Biochemist: The target is a transcobalamin-like C-terminal domain-containing protein from Planctomycetia.

Target sequence: MSNRIFLLCCLFFVSLLNHSQTTAANQQSVTLQFEYGNGFSKQYKSIPITQGDTILDVMKAMQKHPQRILFKTRGTGKLTFIYEIDMISNEGRGKNWIFYVNGRRATIGVGAYKIKANDQVMWKYEVFQ

Starting minibinder, 63 residues: VNEDKYVDIKIPQRANDPASHAAVRALRERLAKEAGPLLEVRREPLGDKPGDYLWIFRMPFPF

Computed backbone of the complex, before any changes:
Amino acid sequence: MSNRIFLLCCLFFVSLLNHSQTTAANQQSVTLQFEYGNGFSKQYKSIPITQGDTILDVMKAMQKHPQRILFKTRGTGKLTFIYEIDMISNEGRGKNWIFYVNGRRATIGVGAYKIKANDQVMWKYEVFQ
Amino acid sequence: VNEDKYVDIKIPQRANDPASHAAVRALRERLAKEAGPLLEVRREPLGDKPGDYLWIFRMPFPF
């Protein structure tokens, strides 16, 4: 437990790529939160979205920034499945990354789930219930 | 700095767990060194146990 927190802290090395502001403007946004199963968490506020974006699209767009969430996928398009976040992999019968939208566990994949403004997306590393 | 666009990094510190104190200290030092100025650092009570806290480090996250 503590070793994973320490490793996660070490993995969040920041490089200052300060180009900032992609100003796309405006408009609609979502929150993305990650619960690592040991009390450590990260919450990203006001992530801009465009109509038609999926959760996968949002996670990919974040890959350009130094404080990004690293993740690994299998499959393509609507069948995309995330099996690792921030170097923490699904265990199969143990803990796995499971995502929720607005408090409800999603029943379709990240490449098919179309997000809406003000959606609260949460990834939890937990035993499936 | 766009204060509407940020990431909160939250880490528990438990009174009876010295490794958690060391982890908080290491995270704080790393963020101060590598991320530049933090927008906010605070702690909140964690559960009902005295001396247990959730530390929250708020950092800019430009999109």

What does the site look like?

Structural biologist: All structures and binding effects here are computed, and none is measured. The binder's first strand pairs with target Ser41 to Lys45 through backbone hydrogen bonds. Beside this, the binder's C-terminal loop covers a patch that includes target Tyr44, Ile47, Pro48, Met62, His65 and Gln67.

Biochemist: Each round is judged against the current lead, initially the starting binder. How does Asn2→Tyr compare in affinity?

Structural biologist: It is predicted to match closely, so the lead stays. Neither residue makes lasting contact with the target from this spot in the binder's N-terminal loop.

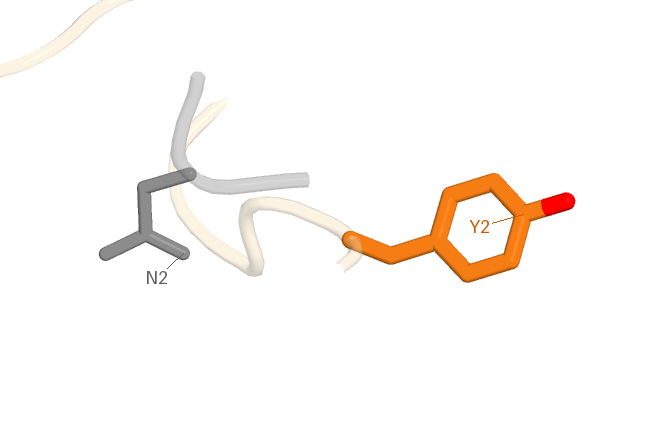
Asn2→Tyr, with the old binder overlaid on the new pose, the old side chain gray and the new orange; target residues, blue elsewhere, are too distant to appear. In every panel, a dashed line is a polar contact in that particular model; the text goes by what most predictions agree on, which may be fewer bonds.

Biochemist: Does Asp8→Tyr + Ala35→Leu + Met59→Gln favour binding or disfavour it?

Structural biologist: Disfavours it, in the prediction. On the binder's first strand, Tyr8 rests against target Lys45, which binder Tyr6 stops packing against. On the third strand, Gln59 trades packing on target Gln67 for a hydrogen bond, while the helix's Leu35 only grazes that residue. The pose also shifts, and no single mutation can be blamed.

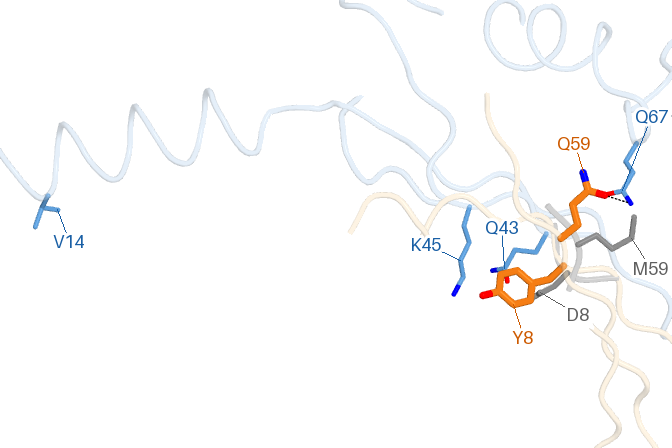
Asp8→Tyr + Met59→Gln with target Val14, Gln43, Lys45 and Gln67.

Biochemist: With Asp4→Glu + Asp8→Glu + Ala35→Asn, does the binder become less sticky?

Structural biologist: No, it is predicted to be stickier and becomes the current lead. Binder positions 4 and 8 keep their backbone bonds to target Ser46 and Gln43, and position 35 remains peripheral. Elsewhere, binder Val7 gains packing and Glu34 a hydrogen bond, both with target Gln67, so the benefit may be indirect.

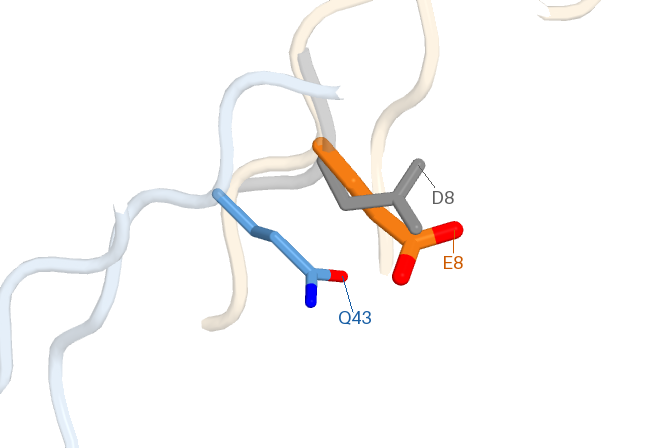
Asp8→Glu beside target Gln43.

Biochemist: How does Lys5→Asp compare with that lead?

Structural biologist: Its predicted affinity falls short. In the binder's N-terminal loop, Lys5 only brushes target Lys45 and Ser46, whereas Asp5 hydrogen-bonds to Ser46. Other contacts appear too, but binder Val7 and Phe61 both lose their packing against target Gln67, which may outweigh the gains.

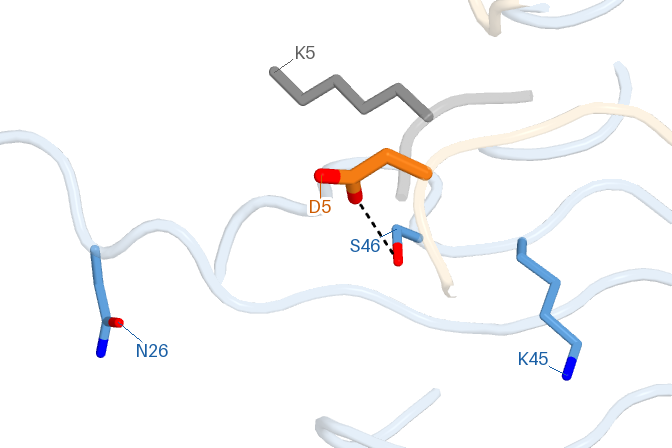
Lys5→Asp with target Asn26, Lys45 and Ser46.

Biochemist: Does Lys5→Thr favour binding or disfavour it?

Structural biologist: Favours it, as modelled, and it is carried forward. Thr5 hydrogen-bonds to the backbone of target Ser46 and nestles against Ser46 and Ile47, while binder Ile9 gains contact with target Lys42. Threonine offers a hydroxyl and a methyl on one short side chain, which probably suits this partly polar, partly greasy spot.

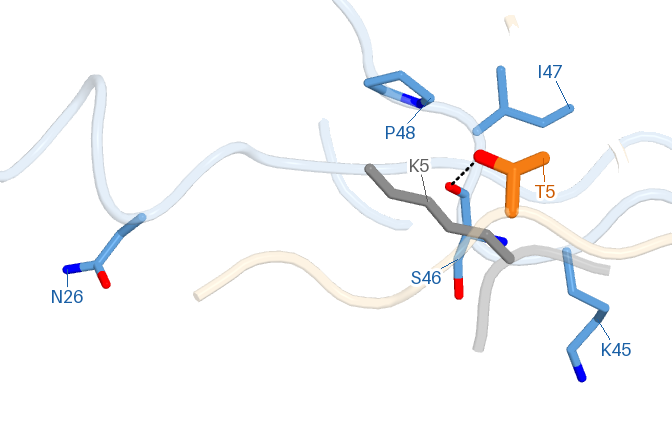
Lys5→Thr with target Lys45, Ser46, Ile47 and Pro48.

Biochemist: Does Phe61→Asn make the binder less sticky?

Structural biologist: Yes, far less, by prediction. From the binder's C-terminal loop, the Phe61 ring contacts target Tyr44, Met62, His65, Gln67 and Arg68. Small, polar asparagine exchanges all that for a hydrogen bond to the backbone of target Lys45, apparently a poor trade. Binder Thr5 also loses its hydrogen bond.

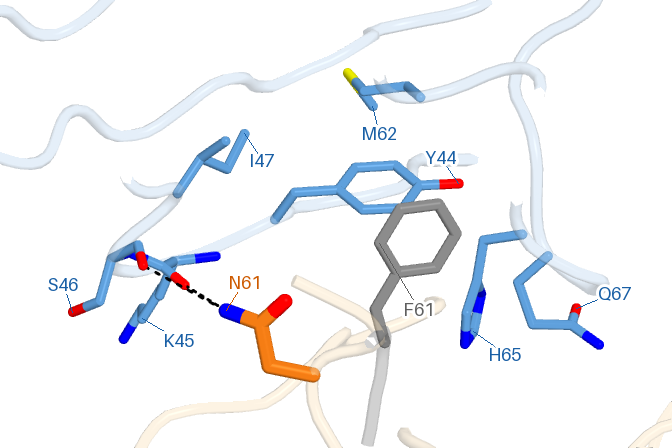
Phe61→Asn with target Tyr44, Lys45, Met62, His65 and Gln67.

Biochemist: How does Asp at position 4 fare alongside it, as Glu4→Asp + Phe61→Asn?

Structural biologist: The pair falls far short of the lead in computed affinity. Binder Asp4 makes a backbone hydrogen bond to target Ser46, but the ring's packing and the bond from binder Thr5 are again missing.

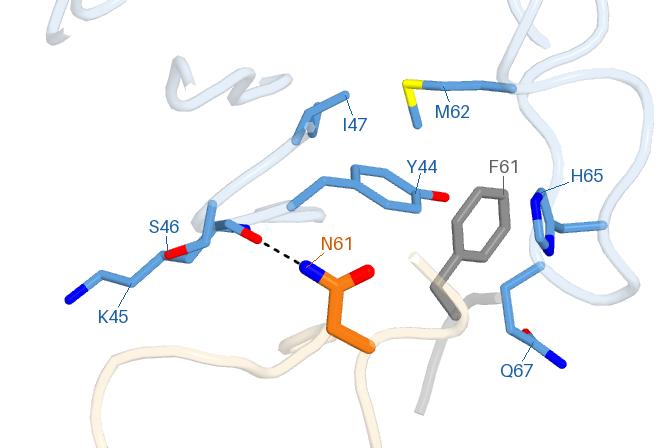
Phe61→Asn in the double mutant, with target Tyr44, Lys45, Met62 and His65.

Biochemist: Does Leu54→Met help binding or hinder it?

Structural biologist: Neither, the prediction suggests, so leucine stays. Both side chains merely skim target Gly39 from the binder's third strand, leaving little to gain or lose.

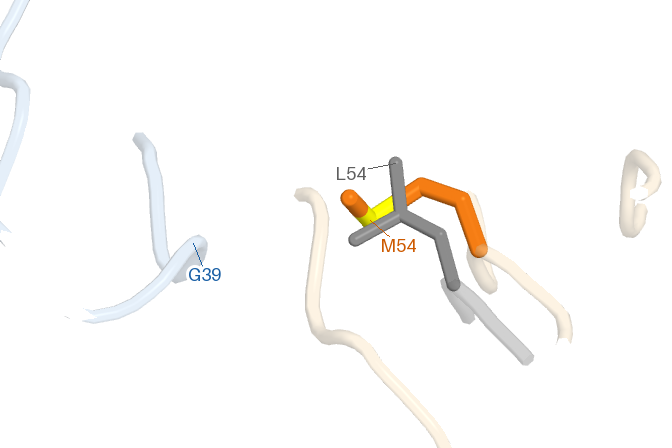
Leu54→Met near target Gly39.

Biochemist: Is the binder less sticky with Phe63→Leu?

Structural biologist: No, it is expected to be stickier, and this becomes the current lead. At the binder's C-terminus, phenylalanine touches target Ile47, Pro48, Ala61 and Met62, while leucine keeps only Pro48 and Met62. The smaller hydrophobic group may fit more comfortably, but the contacts don't explain the gain.

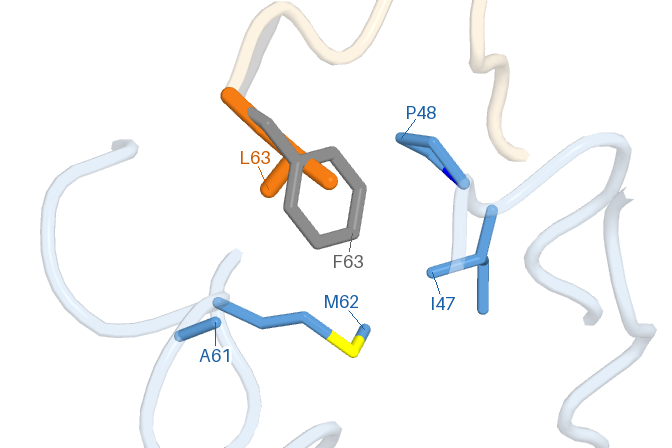
Phe63→Leu with target Ile47, Pro48, Ala61 and Met62.

Biochemist: With Leu63 in place, how does Phe61→Asn compare?

Structural biologist: Its predicted binding falls far below the lead's. Asn61 hydrogen-bonds to target His65 and the Lys45 backbone, and binder Pro62 and Leu63 find new contacts. These seem unable to replace the aromatic packing, and binder Thr5 again loses its bond.

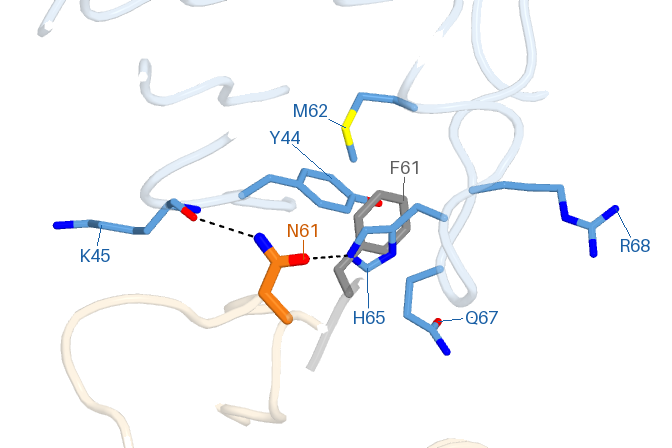
Phe61→Asn with target Tyr44, Lys45, Met62, His65, Gln67 and Arg68.

Biochemist: Does the reversal Thr5→Lys favour binding or disfavour it?

Structural biologist: It strongly disfavours modelled binding. Lysine still lies against target Ser46 but gives up the backbone bond and the contact with Ile47. Farther away, binder Leu31 and Phe61 come off target Gln67, and Phe61 off target Arg68, suggesting that threonine helps seat the wider interface.

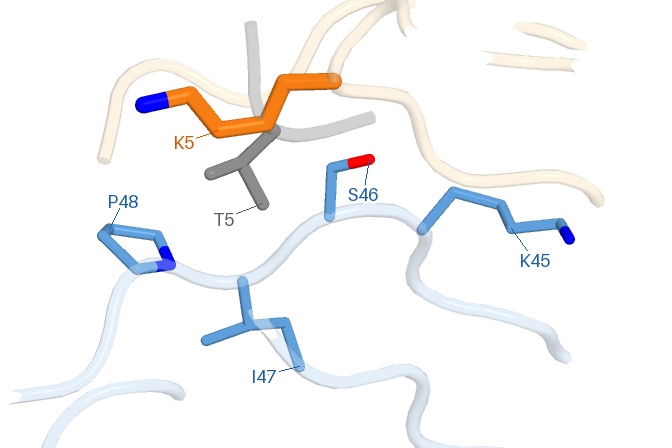
Thr5→Lys with target Lys45, Ser46, Ile47 and Pro48.

Biochemist: Does Glu4→Asp + Thr5→Lys + Phe61→Asn reduce stickiness?

Structural biologist: Yes, the predicted loss is large. Asp4 bonds through its backbone to target Ser46, and Asn61 bonds to target Lys45 and His65. Yet the threonine's hold and the ring's packing are both gone, and the added polar contacts apparently cannot compensate.

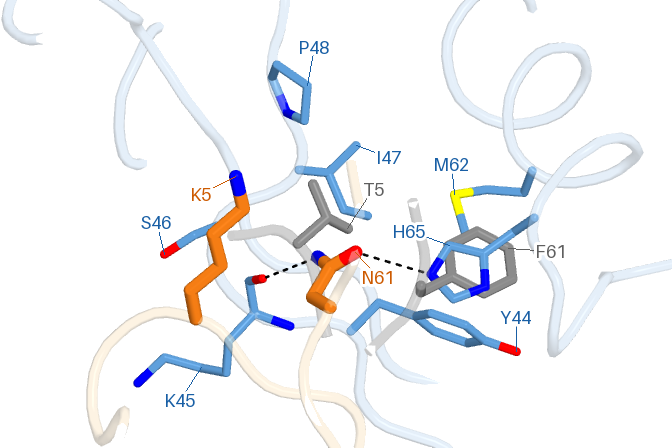
Thr5→Lys + Phe61→Asn with target Tyr44, Lys45, Ser46 and His65.

Biochemist: How does Thr5→Met + Val7→Gln + Ile11→Trp compare with the current lead?

Structural biologist: It falls far short in predicted affinity. In the lead, Thr5 holds target Ser46, while the first strand's Val7 and Ile11 meet target Tyr44 and Phe40. The variant has no reliable pose, so its contacts are unknown. Losing a hydroxyl, adding polarity or adding bulk could each matter.

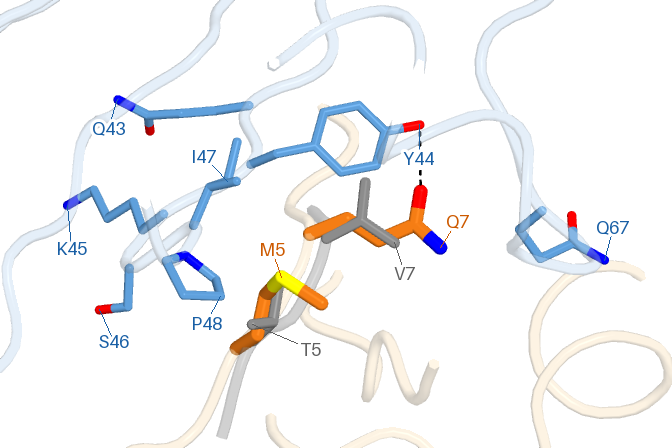
Thr5→Met + Val7→Gln with target Tyr44, Ser46, Ile47 and Gln67.

Biochemist: Is Val7→Ile favourable for binding or unfavourable?

Structural biologist: Unfavourable, as computed. Isoleucine keeps the contact with target Tyr44 and also reaches Lys42, but binder Met59 parts from target Gln67. Even one extra carbon may disturb neighbouring packing here.

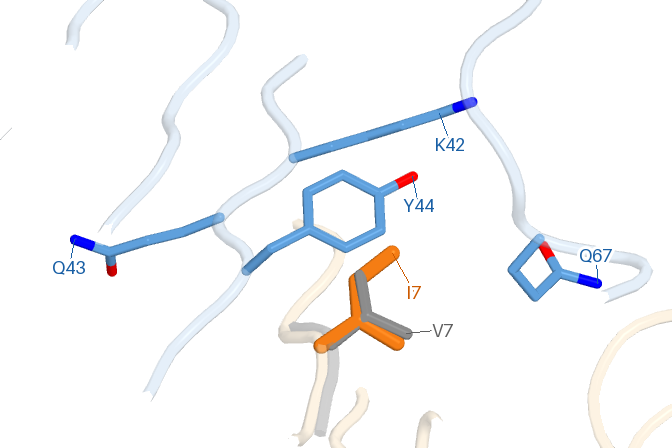
Val7→Ile with target Lys42, Gln43, Tyr44 and Gln67.

Biochemist: With Thr5→Arg + Tyr6→Asn + Phe61→Ile, is the binder less sticky?

Structural biologist: Yes, it is predicted to be much less so. Arg5 hydrogen-bonds to target Gln27 instead of the Ser46 backbone, while Asn6 preserves strand pairing with target Lys45. Ile61 retains only target Tyr44 and His65, and binder Leu63 loses target Met62. Hydrophobicity alone may be insufficient at position 61, though this round cannot isolate that.

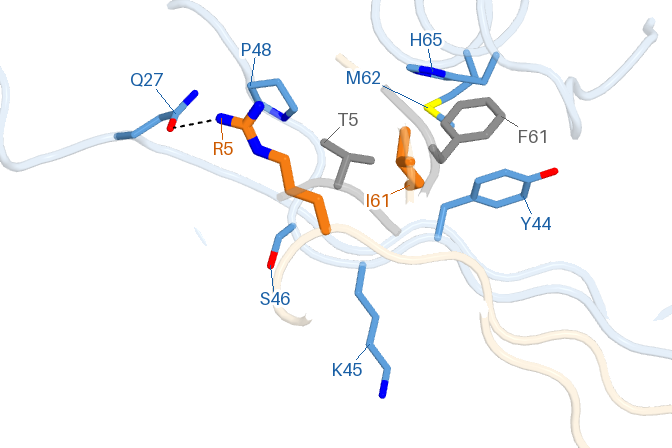
Thr5→Arg + Phe61→Ile with target Gln27, Tyr44, Ser46, Pro48 and His65.

Biochemist: How does Glu8→Asp compare in affinity?

Structural biologist: The prediction is a close match, and Glu8 stays. Either residue pairs with target Gln43 backbone to backbone, which need not depend on side-chain length.

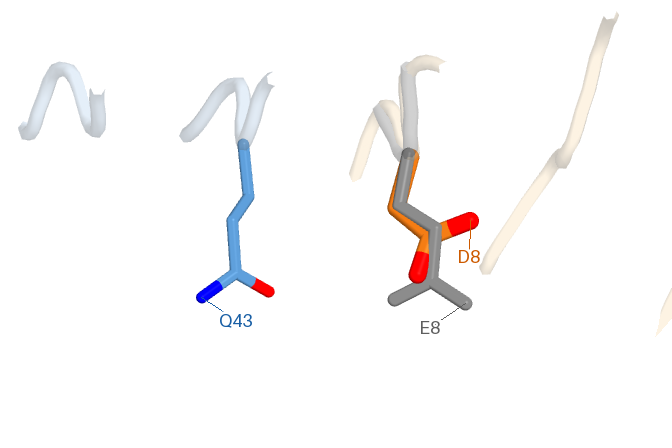
Glu8→Asp beside target Gln43.

Biochemist: Does Thr5→Arg + Asn16→Asp + Phe61→Asn favour binding or disfavour it?

Structural biologist: Disfavours it, in the model. Arg5 lies along target Ser46 and Pro48 without threonine's hydrogen bond, Asn61 touches only target His65, and binder loop position 16 has no stable contact. The C-terminal contacts rearrange, but they don't clearly explain why the loss is milder than in the other Asn61 variants.

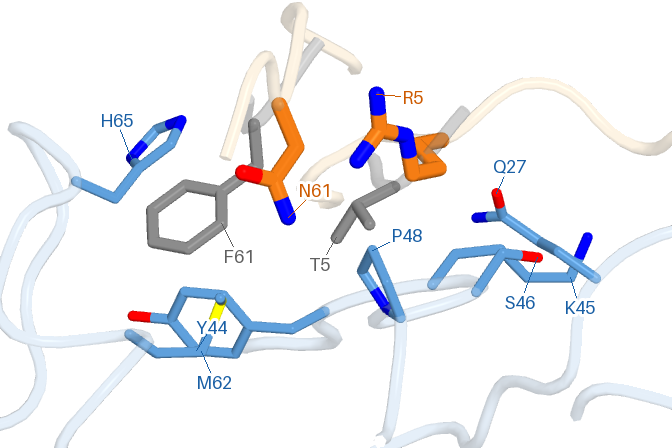
Thr5→Arg + Phe61→Asn, with the old binder overlaid on the new pose, near target Ser46, Pro48 and His65.

Biochemist: Does Lys10→Leu + Phe61→Tyr make the binder less sticky?

Structural biologist: No, stickier by prediction, and it becomes the current lead. Leu10 keeps the strand pairing with target Ser41 and adds packing against Gln43. Tyr61 preserves the ring's contacts and adds a hydrogen bond to the backbone of target Met62, presumably through its hydroxyl. Binder Glu34, Asn35 and Pro60 also gain contacts with target Pro66, Gln67 and His65, respectively. Either mutation, or both, could be responsible.

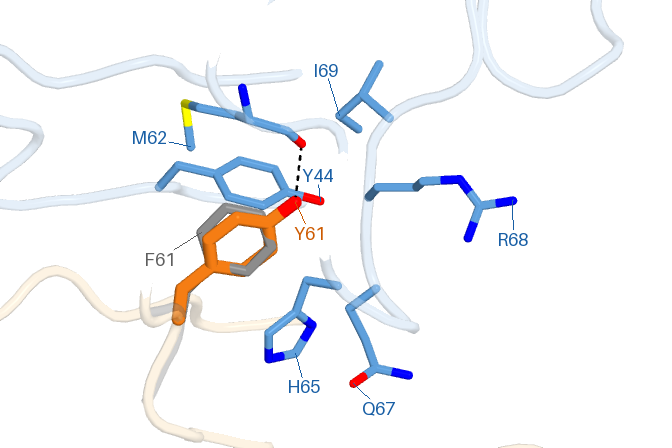
Phe61→Tyr with target Tyr44, Met62, His65, Gln67, Arg68 and Ile69.

Biochemist: How does Ile9→Leu compare with that lead?

Structural biologist: It falls short in expected affinity. Both isomers touch target Phe40 and Lys42 from the first strand. Neighbouring strand residues gain contacts, but binder Glu34 loses target Pro66, and binder Asn35 and Met59 lose their hold on target Gln67. Side-chain branching may influence how the binder sits against that loop.

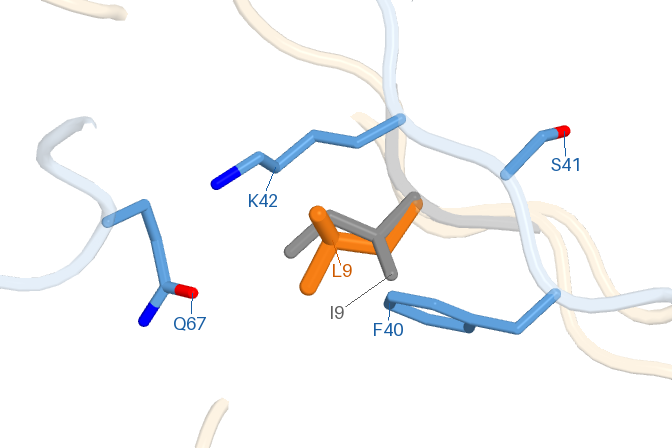
Ile9→Leu with target Phe40, Ser41, Lys42 and Gln67.

Biochemist: Which design ranks highest overall?

Structural biologist: The one carrying Asp4→Glu + Lys5→Thr + Asp8→Glu + Lys10→Leu + Ala35→Asn + Phe61→Tyr + Phe63→Leu. Its predicted binding is far better than the start's, and its interface is modelled with confidence.

Its sequence: VNEETYVEILIPQRANDPASHAAVRALRERLAKENGPLLEVRREPLGDKPGDYLWIFRMPYPL

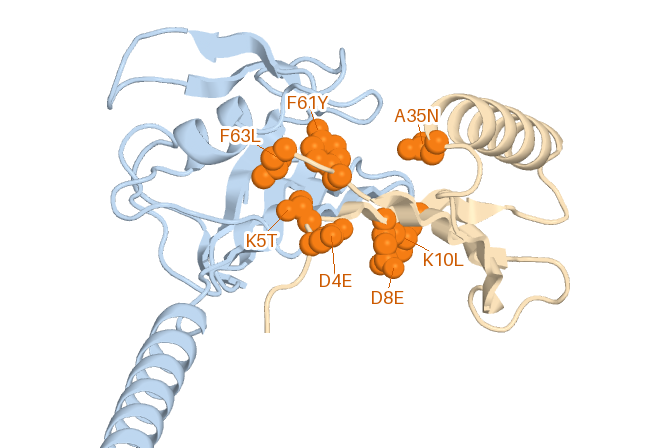
The final complex, with the target pale blue, the binder pale orange and side chains that differ from the start as orange spheres.

Biochemist: So what does this target want from a binder?

Structural biologist: The predictions favour a paired strand with a loop anchor on it and an aromatic anchor beside it. Binder positions 6, 8 and 10 supply backbone bonds to target Lys45, Gln43 and Ser41. The branched, hydrophobic Val7, Ile9 and Ile11 cover target Tyr44, Lys42 and Phe40. Just before that strand, threonine is preferred at position 5, where it combines packing with a bond to the target backbone.

At position 61 they favour an aromatic ring, with tyrosine ranking highest when accompanied by Leu10, and at position 63 leucine over phenylalanine. Contacts from the binder's helix and Met59 to target Gln67 also seem worth preserving. They argue against asparagine at 61, lysine or aspartate at 5, and even the conservative isoleucine at 7 or leucine at 9. Here, a new hydrogen bond tends to improve predicted binding only when the existing packing survives.